Engineer: The target is large ribosomal subunit protein uL29: MNINDIRGLSDTEIKKKLEDAHKELFELRLKLSTRQLVNHRELPRVKNDIARILTVMRERELQIR

The starting minibinder is: SESDEVIKAIKELFAELAALIDKLSKKYPGNEQIKNLADNVREARAYYESVYKKFEAAPPGDQDIYVALLKIIRDFLKKLLALLKKLQ

This is the structural model for those sequences.
Amino acid sequence: MNINDIRGLSDTEIKKKLEDAHKELFELRLKLSTRQLVNHRELPRVKNDIARILTVMRERELQIR
Amino acid sequence: SESDEVIKAIKELFAELAALIDKLSKKYPGNEQIKNLADNVREARAYYESVYKKFEAAPPGDQDIYVALLKIIRDFLKKLLALLKKLQ
């Protein structure tokens, strides 16, 4: 999910995306801890998605609202 | 409050996890599964502290997302504890 797609989200939608991304992150960590097969590209992808979502949320928080 | 209950549960889970990891690490030195689970607990603690700071700083109308994230952390810690208990 690129940053322009994230900037198009409402405040409600961006919070839901952040919640869902964190659920995915922790599910991947649990699978790795139990040695289940995980696509090695998924953990960096989810971390990048979280970082981009947080960047947009911080931008919105720094604007006067 | 719901947030107070979740935070209390997280703190209790971290205490239980720390004690069990210490016990298992001494019983099975060098065990890779115990090391991996310990790393997950350390990462979860760092993440909890980051989320907790944001929760504290947020106005009450903005806390809902951070409570949701705290619940995700709590549920993850419960799963880690269950895995560690199987190794006893």
């Amino acid at each position: 999910m690129n940053i322009n797609d994230i900037r198009g989200l409402s405040d409600t939608e961006i919070k839901k995306k952040l919640e869902d991304a964190h659920k995915e992150l922790f599910e991947l960590r649990l699978k790795l801890s139990t040695r289940q097969l995980v696509n090695h590209r998924e953990l960096p992808r989810v971390k990048n998605d979280i970082a981009r979502i947080l960047t947009v949320m911080r931008e919105r928080e720094l604007q006067i609202r | 409050s719901e947030s107070d209950e979740v935070i209390k549960a997280i703190k209790e889970l971290f205490a239980e996890l720390a004690a069990l990891i210490d016990k298992l690490s001494k019983k099975y030195p060098g065990n890779e599964q115990i090391k991996n689970l310990a790393d997950n607990v350390r990462e979860a603690r760092a993440y909890y502290e980051s989320v907790y700071k944001k929760f504290e700083a947020a106005p009450p109308g903005d806390q809902d997302i951070y409570v949701a994230l705290l619940k995700i952390i709590r549920d993850f810690l419960k799963k880690l504890l269950a895995l560690l208990k199987k190794l006893q």

Analyst: All structures and outcomes here come from computation, with nothing measured by experiment.

Engineer: What does Asn36Asp/Ile65Met/Ile72Lys do to the binder? Asn36 grazes target Ser33, Ile65 meets target Lys15, and Ile72 lies against target Glu19, His22, Lys23 and Phe26.

Analyst: The model finds it far less likely to bind, with no reliable pose. A charge beside target Lys23 and Phe26 may be unwelcome, though the substitutions aren't separated. The start remains the reference.

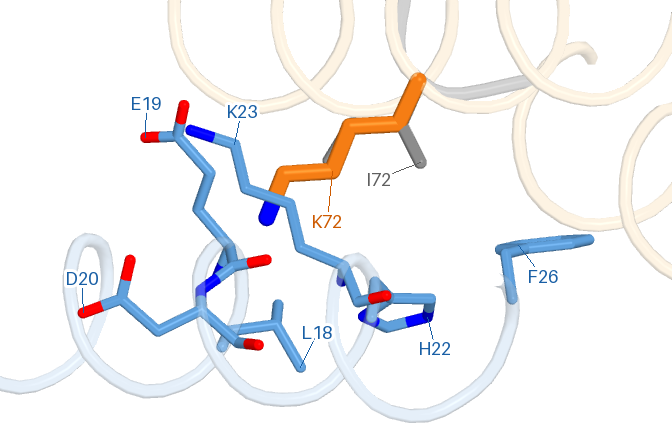
Ile72Lys on the reference pose near target Glu19, His22, Lys23 and Phe26, with the old side chain gray, the new orange and the target blue. These views use one predicted model apiece and draw its polar contacts as dashes; a bond that most other predictions lack is treated as absent in the text.

Engineer: And Ile73Phe/Phe76Ile? Both original residues touch target Phe26, and Phe76 also reaches target Arg29 and Leu30.

Analyst: Predicted binding is much less likely, and the binder cannot be placed confidently. Moving the ring probably spoils the fit around target Phe26.

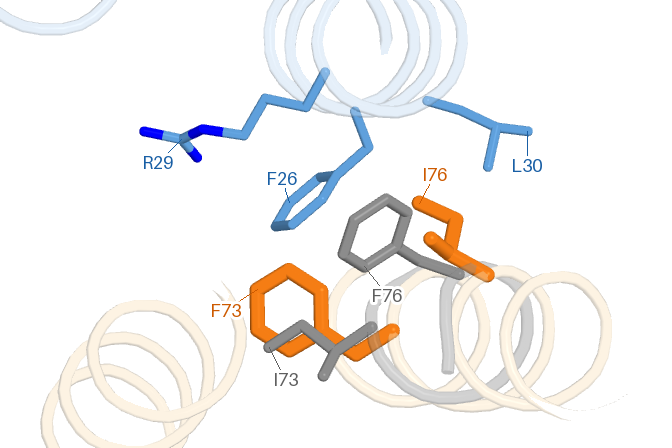
Ile73Phe/Phe76Ile on the reference pose, by target Phe26, Arg29 and Leu30.

Engineer: What about Glu32Leu/Asp64Glu/Leu80Phe? Glu32 and Leu80 skim target Arg35 and Leu30 respectively, while Asp64 forms a salt bridge with target Lys15.

Analyst: By the model, it is far less likely to bind. Phe80 gains packing on target Leu30 and Ser33, but Leu32 and Glu64 hold no steady contact. Keeping the negative charge doesn't preserve the bridge.

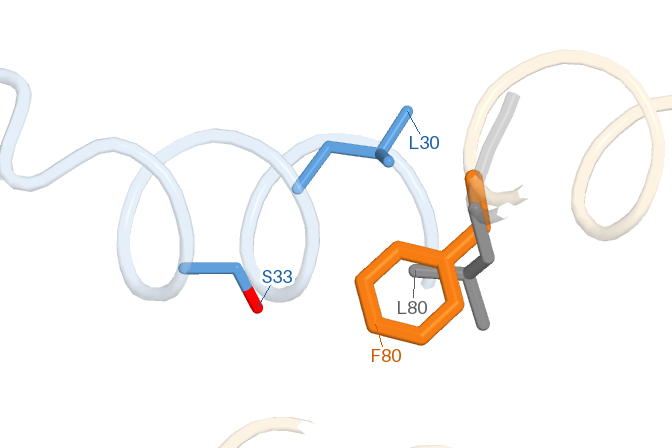
Leu80Phe beside target Leu30 and Ser33.

Engineer: Take Asn40Leu/Tyr47Glu/Ile65Val. Asn40 hydrogen-bonds to target Ser33, Tyr47 hydrogen-bonds to target His22 and rests on it and Phe26, and Ile65 touches target Lys15.

Analyst: This variant is more likely to bind, by the model, and becomes the reference. Leu40 covers target Arg29, Leu30 and Ser33, while binder Asn36 hydrogen-bonds to the Ser33 backbone. Glu47 keeps the His22 bond and Val65 the Lys15 contact. Leucine's broader nonpolar packing may help, but the credit is shared.

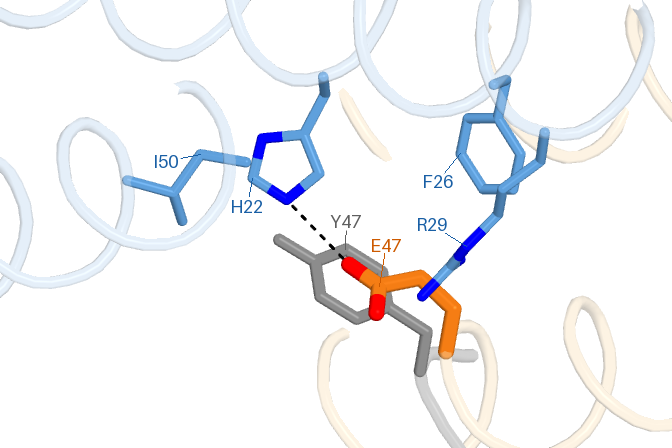
Tyr47Glu near target His22, Phe26 and Arg29.

Engineer: How does Glu43Ala/Leu69Phe/Lys79Arg fare? Glu43 pairs with target Arg29, Leu69 sits against target Leu18, Glu19 and His22, and Lys79 has no lasting contact.

Analyst: Binding becomes far less likely in the prediction, and no dependable pose emerges. Alanine cannot form the salt bridge, and phenylalanine may crowd leucine's site.

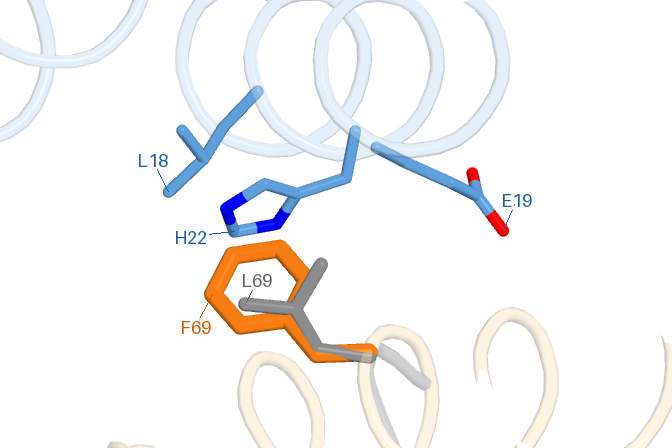
Leu69Phe by target Leu18, Glu19 and His22.

Engineer: And Gly61Ala/Leu69Tyr? Binder Gly61 hydrogen-bonds through its backbone to target Lys15, and Leu69 occupies that same site.

Analyst: The model rates it much less likely to bind. Ala61 loses the bond, and Tyr69 contacts target His22 and Phe26, leaving Leu18 and Glu19. Both rings tried at 69 may be too bulky, though neither comes alone.

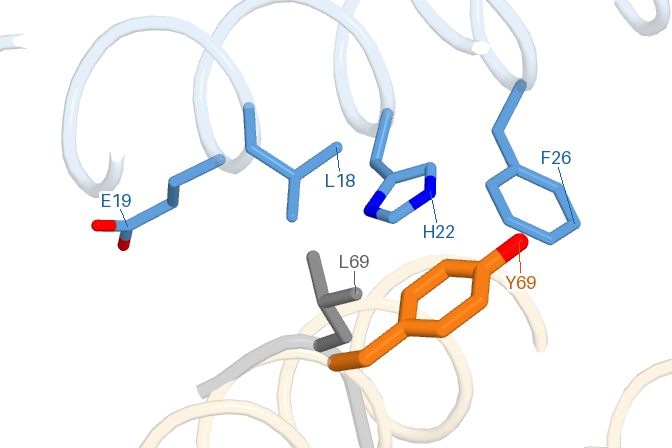
Leu69Tyr among target Leu18, Glu19, His22 and Phe26.

Engineer: What of Pro59Lys/Asp64Glu? Pro59, in a binder loop, leans on target Glu61, and Asp64 pairs with target Lys15.

Analyst: It is less likely to bind, by the model. Neither new residue keeps a steady contact, and binder Gly61 and Asp62 also release target Lys15, suggesting a disturbance where the loop enters the third helix.

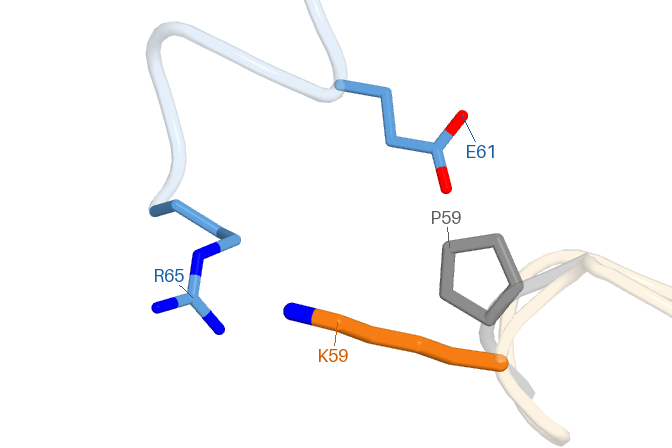
Pro59Lys near target Glu61 and Arg65.

Engineer: Consider Asp64Glu/Phe76Ala. Besides Asp64's salt bridge, this involves Phe76, which now rests only on target Phe26.

Analyst: The predicted likelihood of binding falls sharply. Ala76 still touches target Phe26, but binder Glu47 no longer does, and Glu64 again misses target Lys15. Alanine may leave too much empty space.

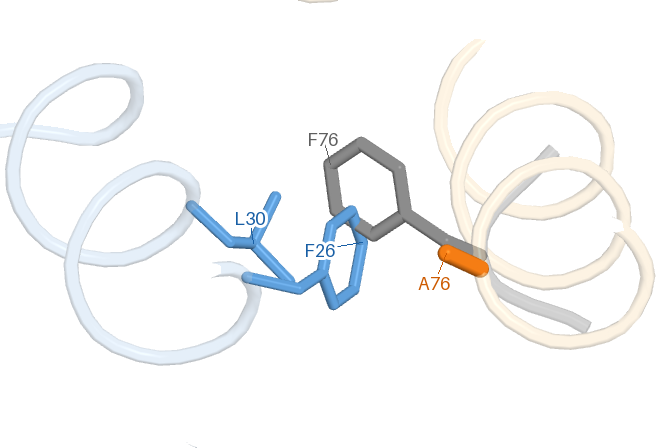
Phe76Ala beside target Phe26 and Leu30.

Engineer: What happens with Glu43Leu/Phe76Asn? The old residues supply the salt bridge to target Arg29 and the ring against target Phe26.

Analyst: The model makes this more likely to bind, so it is the new reference. Leu43 packs against target Arg29, presumably along its hydrocarbon stem. Asn76 keeps contact with target Phe26 and binder Leu80 joins it, although Glu47 and Ile72 lose theirs. Neither the bridge nor the ring appears essential, but either substitution could account for the gain.

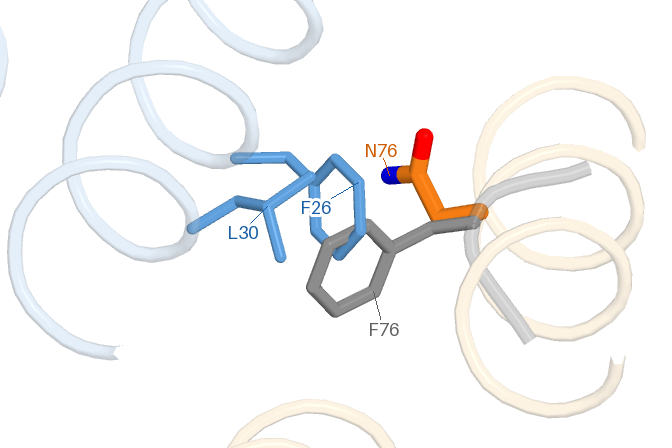
Phe76Asn beside target Phe26 and Leu30.

Engineer: And Pro59Gly/Val65Tyr/Leu83Thr? The originals touch target Glu61, Lys15 and Leu30, respectively.

Analyst: That variant is predicted to be far less likely to bind. Tyr65 adds target Leu18 and Thr83 keeps Leu30, but Gly59 loses contact and binder Gly61's hydrogen bond goes. A looser loop or the bulky tyrosine could be responsible.

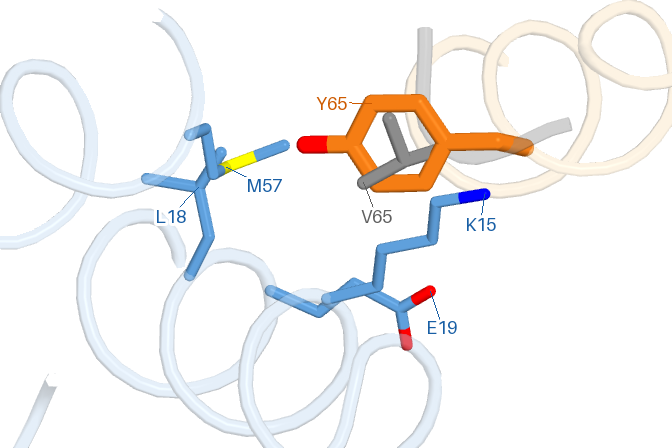
Val65Tyr near target Lys15, Leu18, Glu19 and Met57.

Engineer: How about Pro59Trp/Ile72Asp/Asn76Trp? Pro59 meets target Glu61, Ile72 target Glu19 and Lys23, and Asn76 target Phe26.

Analyst: Binding is much less likely, by the model, which settles on no convincing pose. Asp72 may repel target Glu19, and the tryptophans may not fit.

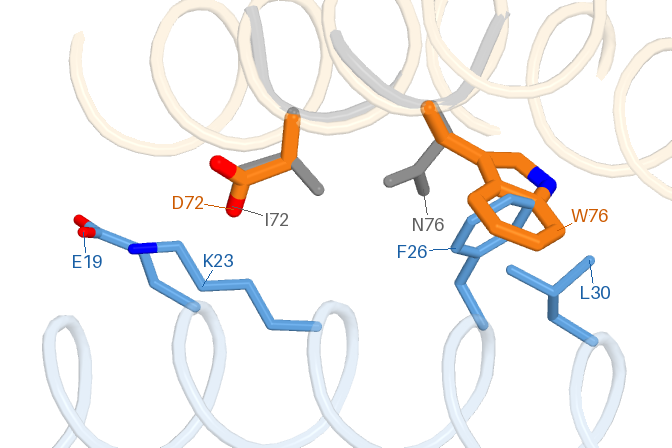
Ile72Asp/Asn76Trp on the reference pose, by target Glu19, Lys23 and Phe26.

Engineer: What about Pro59Leu/Asp64Gln/Ile72Gln, involving the contacts with target Glu61, Lys15, and Glu19 and Lys23?

Analyst: It is about as likely to bind, by the model, and the reference stays. Leu59 and Gln64 make no steady contact, but Gln72 hydrogen-bonds to the backbone of target Glu19 and Lys23, perhaps compensating. So 72 seems to accept an uncharged polar residue, and Asp64's bridge is dispensable here.

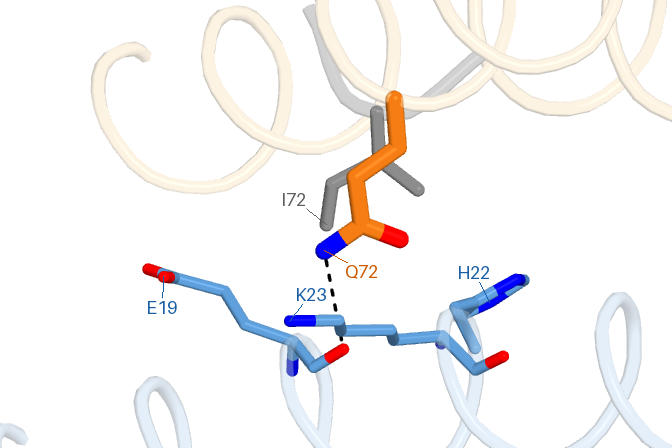
Ile72Gln by target Glu19, His22 and Lys23.

Engineer: And Lys35Gln/Leu80Ile? Binder Lys35 has no consistent partner, and Leu80 touches target Phe26.

Analyst: The predicted chance of binding hardly moves. Gln35 also lacks a partner, and Ile80 keeps target Phe26, probably because it matches leucine's size and nonpolar character.

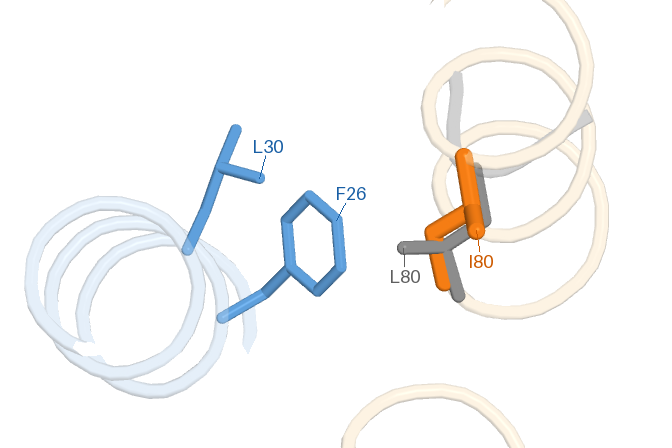
Leu80Ile near target Phe26 and Leu30.

Engineer: Suppose it's Glu47Gln/Leu80Ile, where Glu47 now only brushes target His22 and Leu80 meets target Phe26?

Analyst: The model sees it as about equally likely to bind. Gln47 packs against target His22 and Ile80 against Phe26, so the charge at 47 seems unimportant. Neither isoleucine variant replaces the reference.

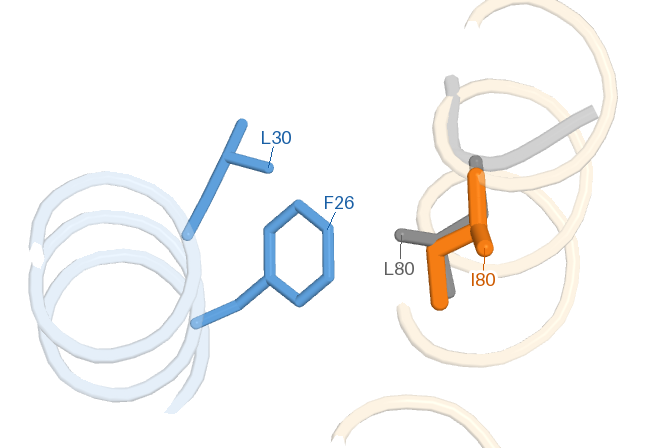
Leu80Ile with target Phe26 and Leu30.

Engineer: What does Leu37Asn/Leu43Arg do? Leu37 lightly touches target Leu30, and Leu43 lies along target Arg29.

Analyst: It makes binding far less likely in the model. Asn37 has no steady contact, and Arg43 brings its positive charge close to target Arg29. Repulsion is plausible, since glutamate and leucine are both accommodated there.

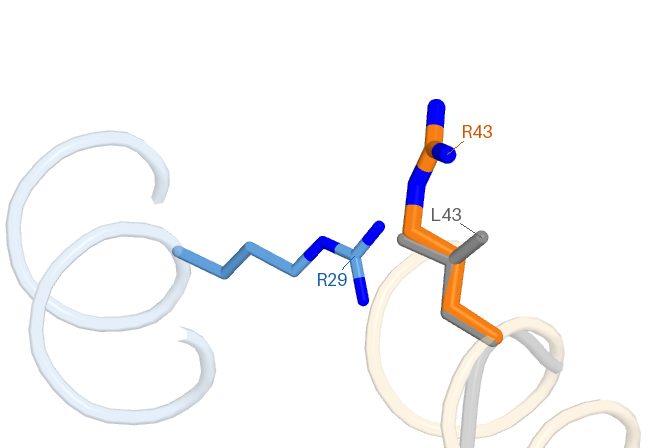
Leu43Arg beside target Arg29.

Engineer: And Pro59Ser/Leu83Phe, whose original residues rest on target Glu61 and Leu30?

Analyst: This one is less likely to bind, by the model. Ser59 scarcely reaches target Glu61, Phe83 trades target Leu30 for Thr34, and binder Leu80 loses target Phe26. The larger ring may unsettle nearby packing.

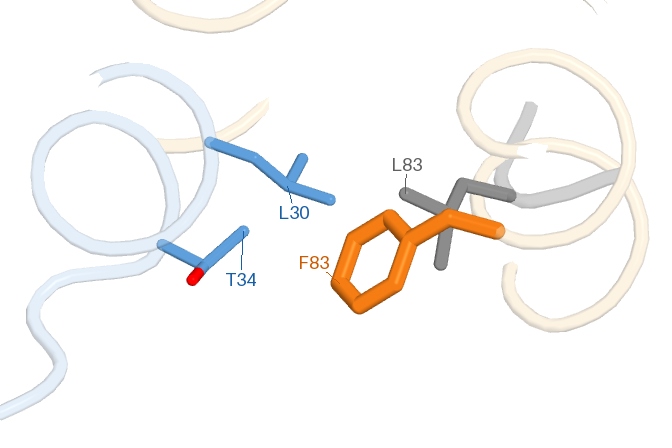
Leu83Phe near target Leu30 and Thr34.

Engineer: How does Ala68Ile/Leu80Val fare? Ala68 sits against target Glu19, and Leu80 against target Phe26.

Analyst: The model judges it far less likely to bind. The pose shifts, with Ile68 meeting target Lys15 instead, though Val80 retains Phe26. There may be room for only a small residue at 68.

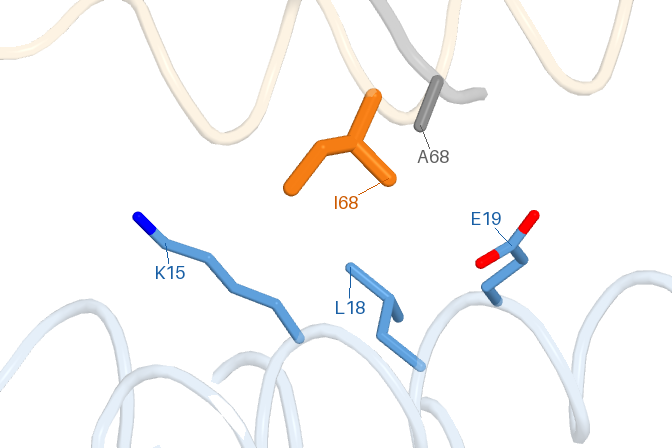
Ala68Ile by target Lys15, Leu18 and Glu19.

Engineer: What about Asp64Asn/Leu80Phe, at the salt bridge to target Lys15 and the contact with target Phe26?

Analyst: Predicted binding is much less likely. Asn64 loses the bridge, and although Phe80 touches target Phe26 and Leu30, binder Asn36 and Leu40 release target Ser33. Since Gln64 is tolerated without a bridge, the ring is the stronger suspect.

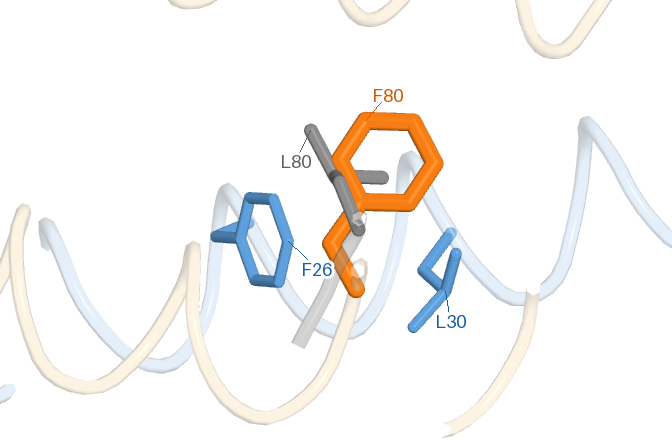
Leu80Phe against target Phe26 and Leu30.

Engineer: And Asp62Gln/Leu80Phe? Asp62 pairs with target Lys15 but lies near the like-charged target Glu61, while Leu80 meets target Phe26.

Analyst: It is far less likely to bind, by the model. Gln62 packs on target Glu61, removing the like-charge pairing but also the bridge, and binder Pro59 and Lys54 lose their contacts. Phe80 keeps target Phe26, yet every variant carrying it fares poorly, suggesting excess bulk.

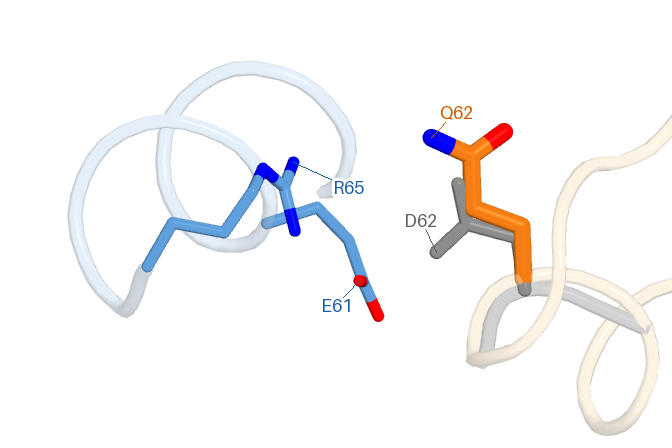
Asp62Gln near target Glu61 and Arg65, with the old binder laid onto the new pose.

Engineer: Which design is best overall?

Analyst: The one carrying Asn40Leu/Glu43Leu/Tyr47Glu/Ile65Val/Phe76Asn, which has a confidently predicted interface and is far more likely to bind than the start, by the model: SESDEVIKAIKELFAELAALIDKLSKKYPGNEQIKNLADLVRLARAEYESVYKKFEAAPPGDQDVYVALLKIIRDNLKKLLALLKKLQ

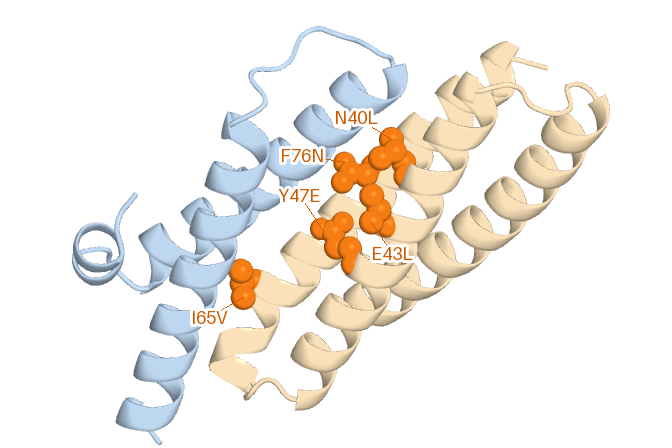
The final complex, with the target pale blue, the binder pale orange and side chains differing from the start as orange spheres.

Engineer: What does this target want from a binder?

Analyst: The predictions favor moderately sized side chains on the binder's second and third helices. Leu40 and Leu43 cover target Arg29, with Leu40 extending to Leu30 and Ser33, where binder Asn36 adds a hydrogen bond. Asn76 and leucine or isoleucine at 80 meet target Phe26, Lys79 pairs with target Glu27, and Leu83 touches target Leu30.

Around target Glu19, they favor a small Ala68, aliphatic Leu69 and an uncharged isoleucine or glutamine at 72. Binder Gly61, Asp62, Asp64 and Val65 surround target Lys15, though glutamine can stand in at 64.

They disfavor rings at 65, 69, 80 and 83, charges at 72, arginine at 43 and glutamate at 64. Every substitution arrives with others, so these preferences remain inferences.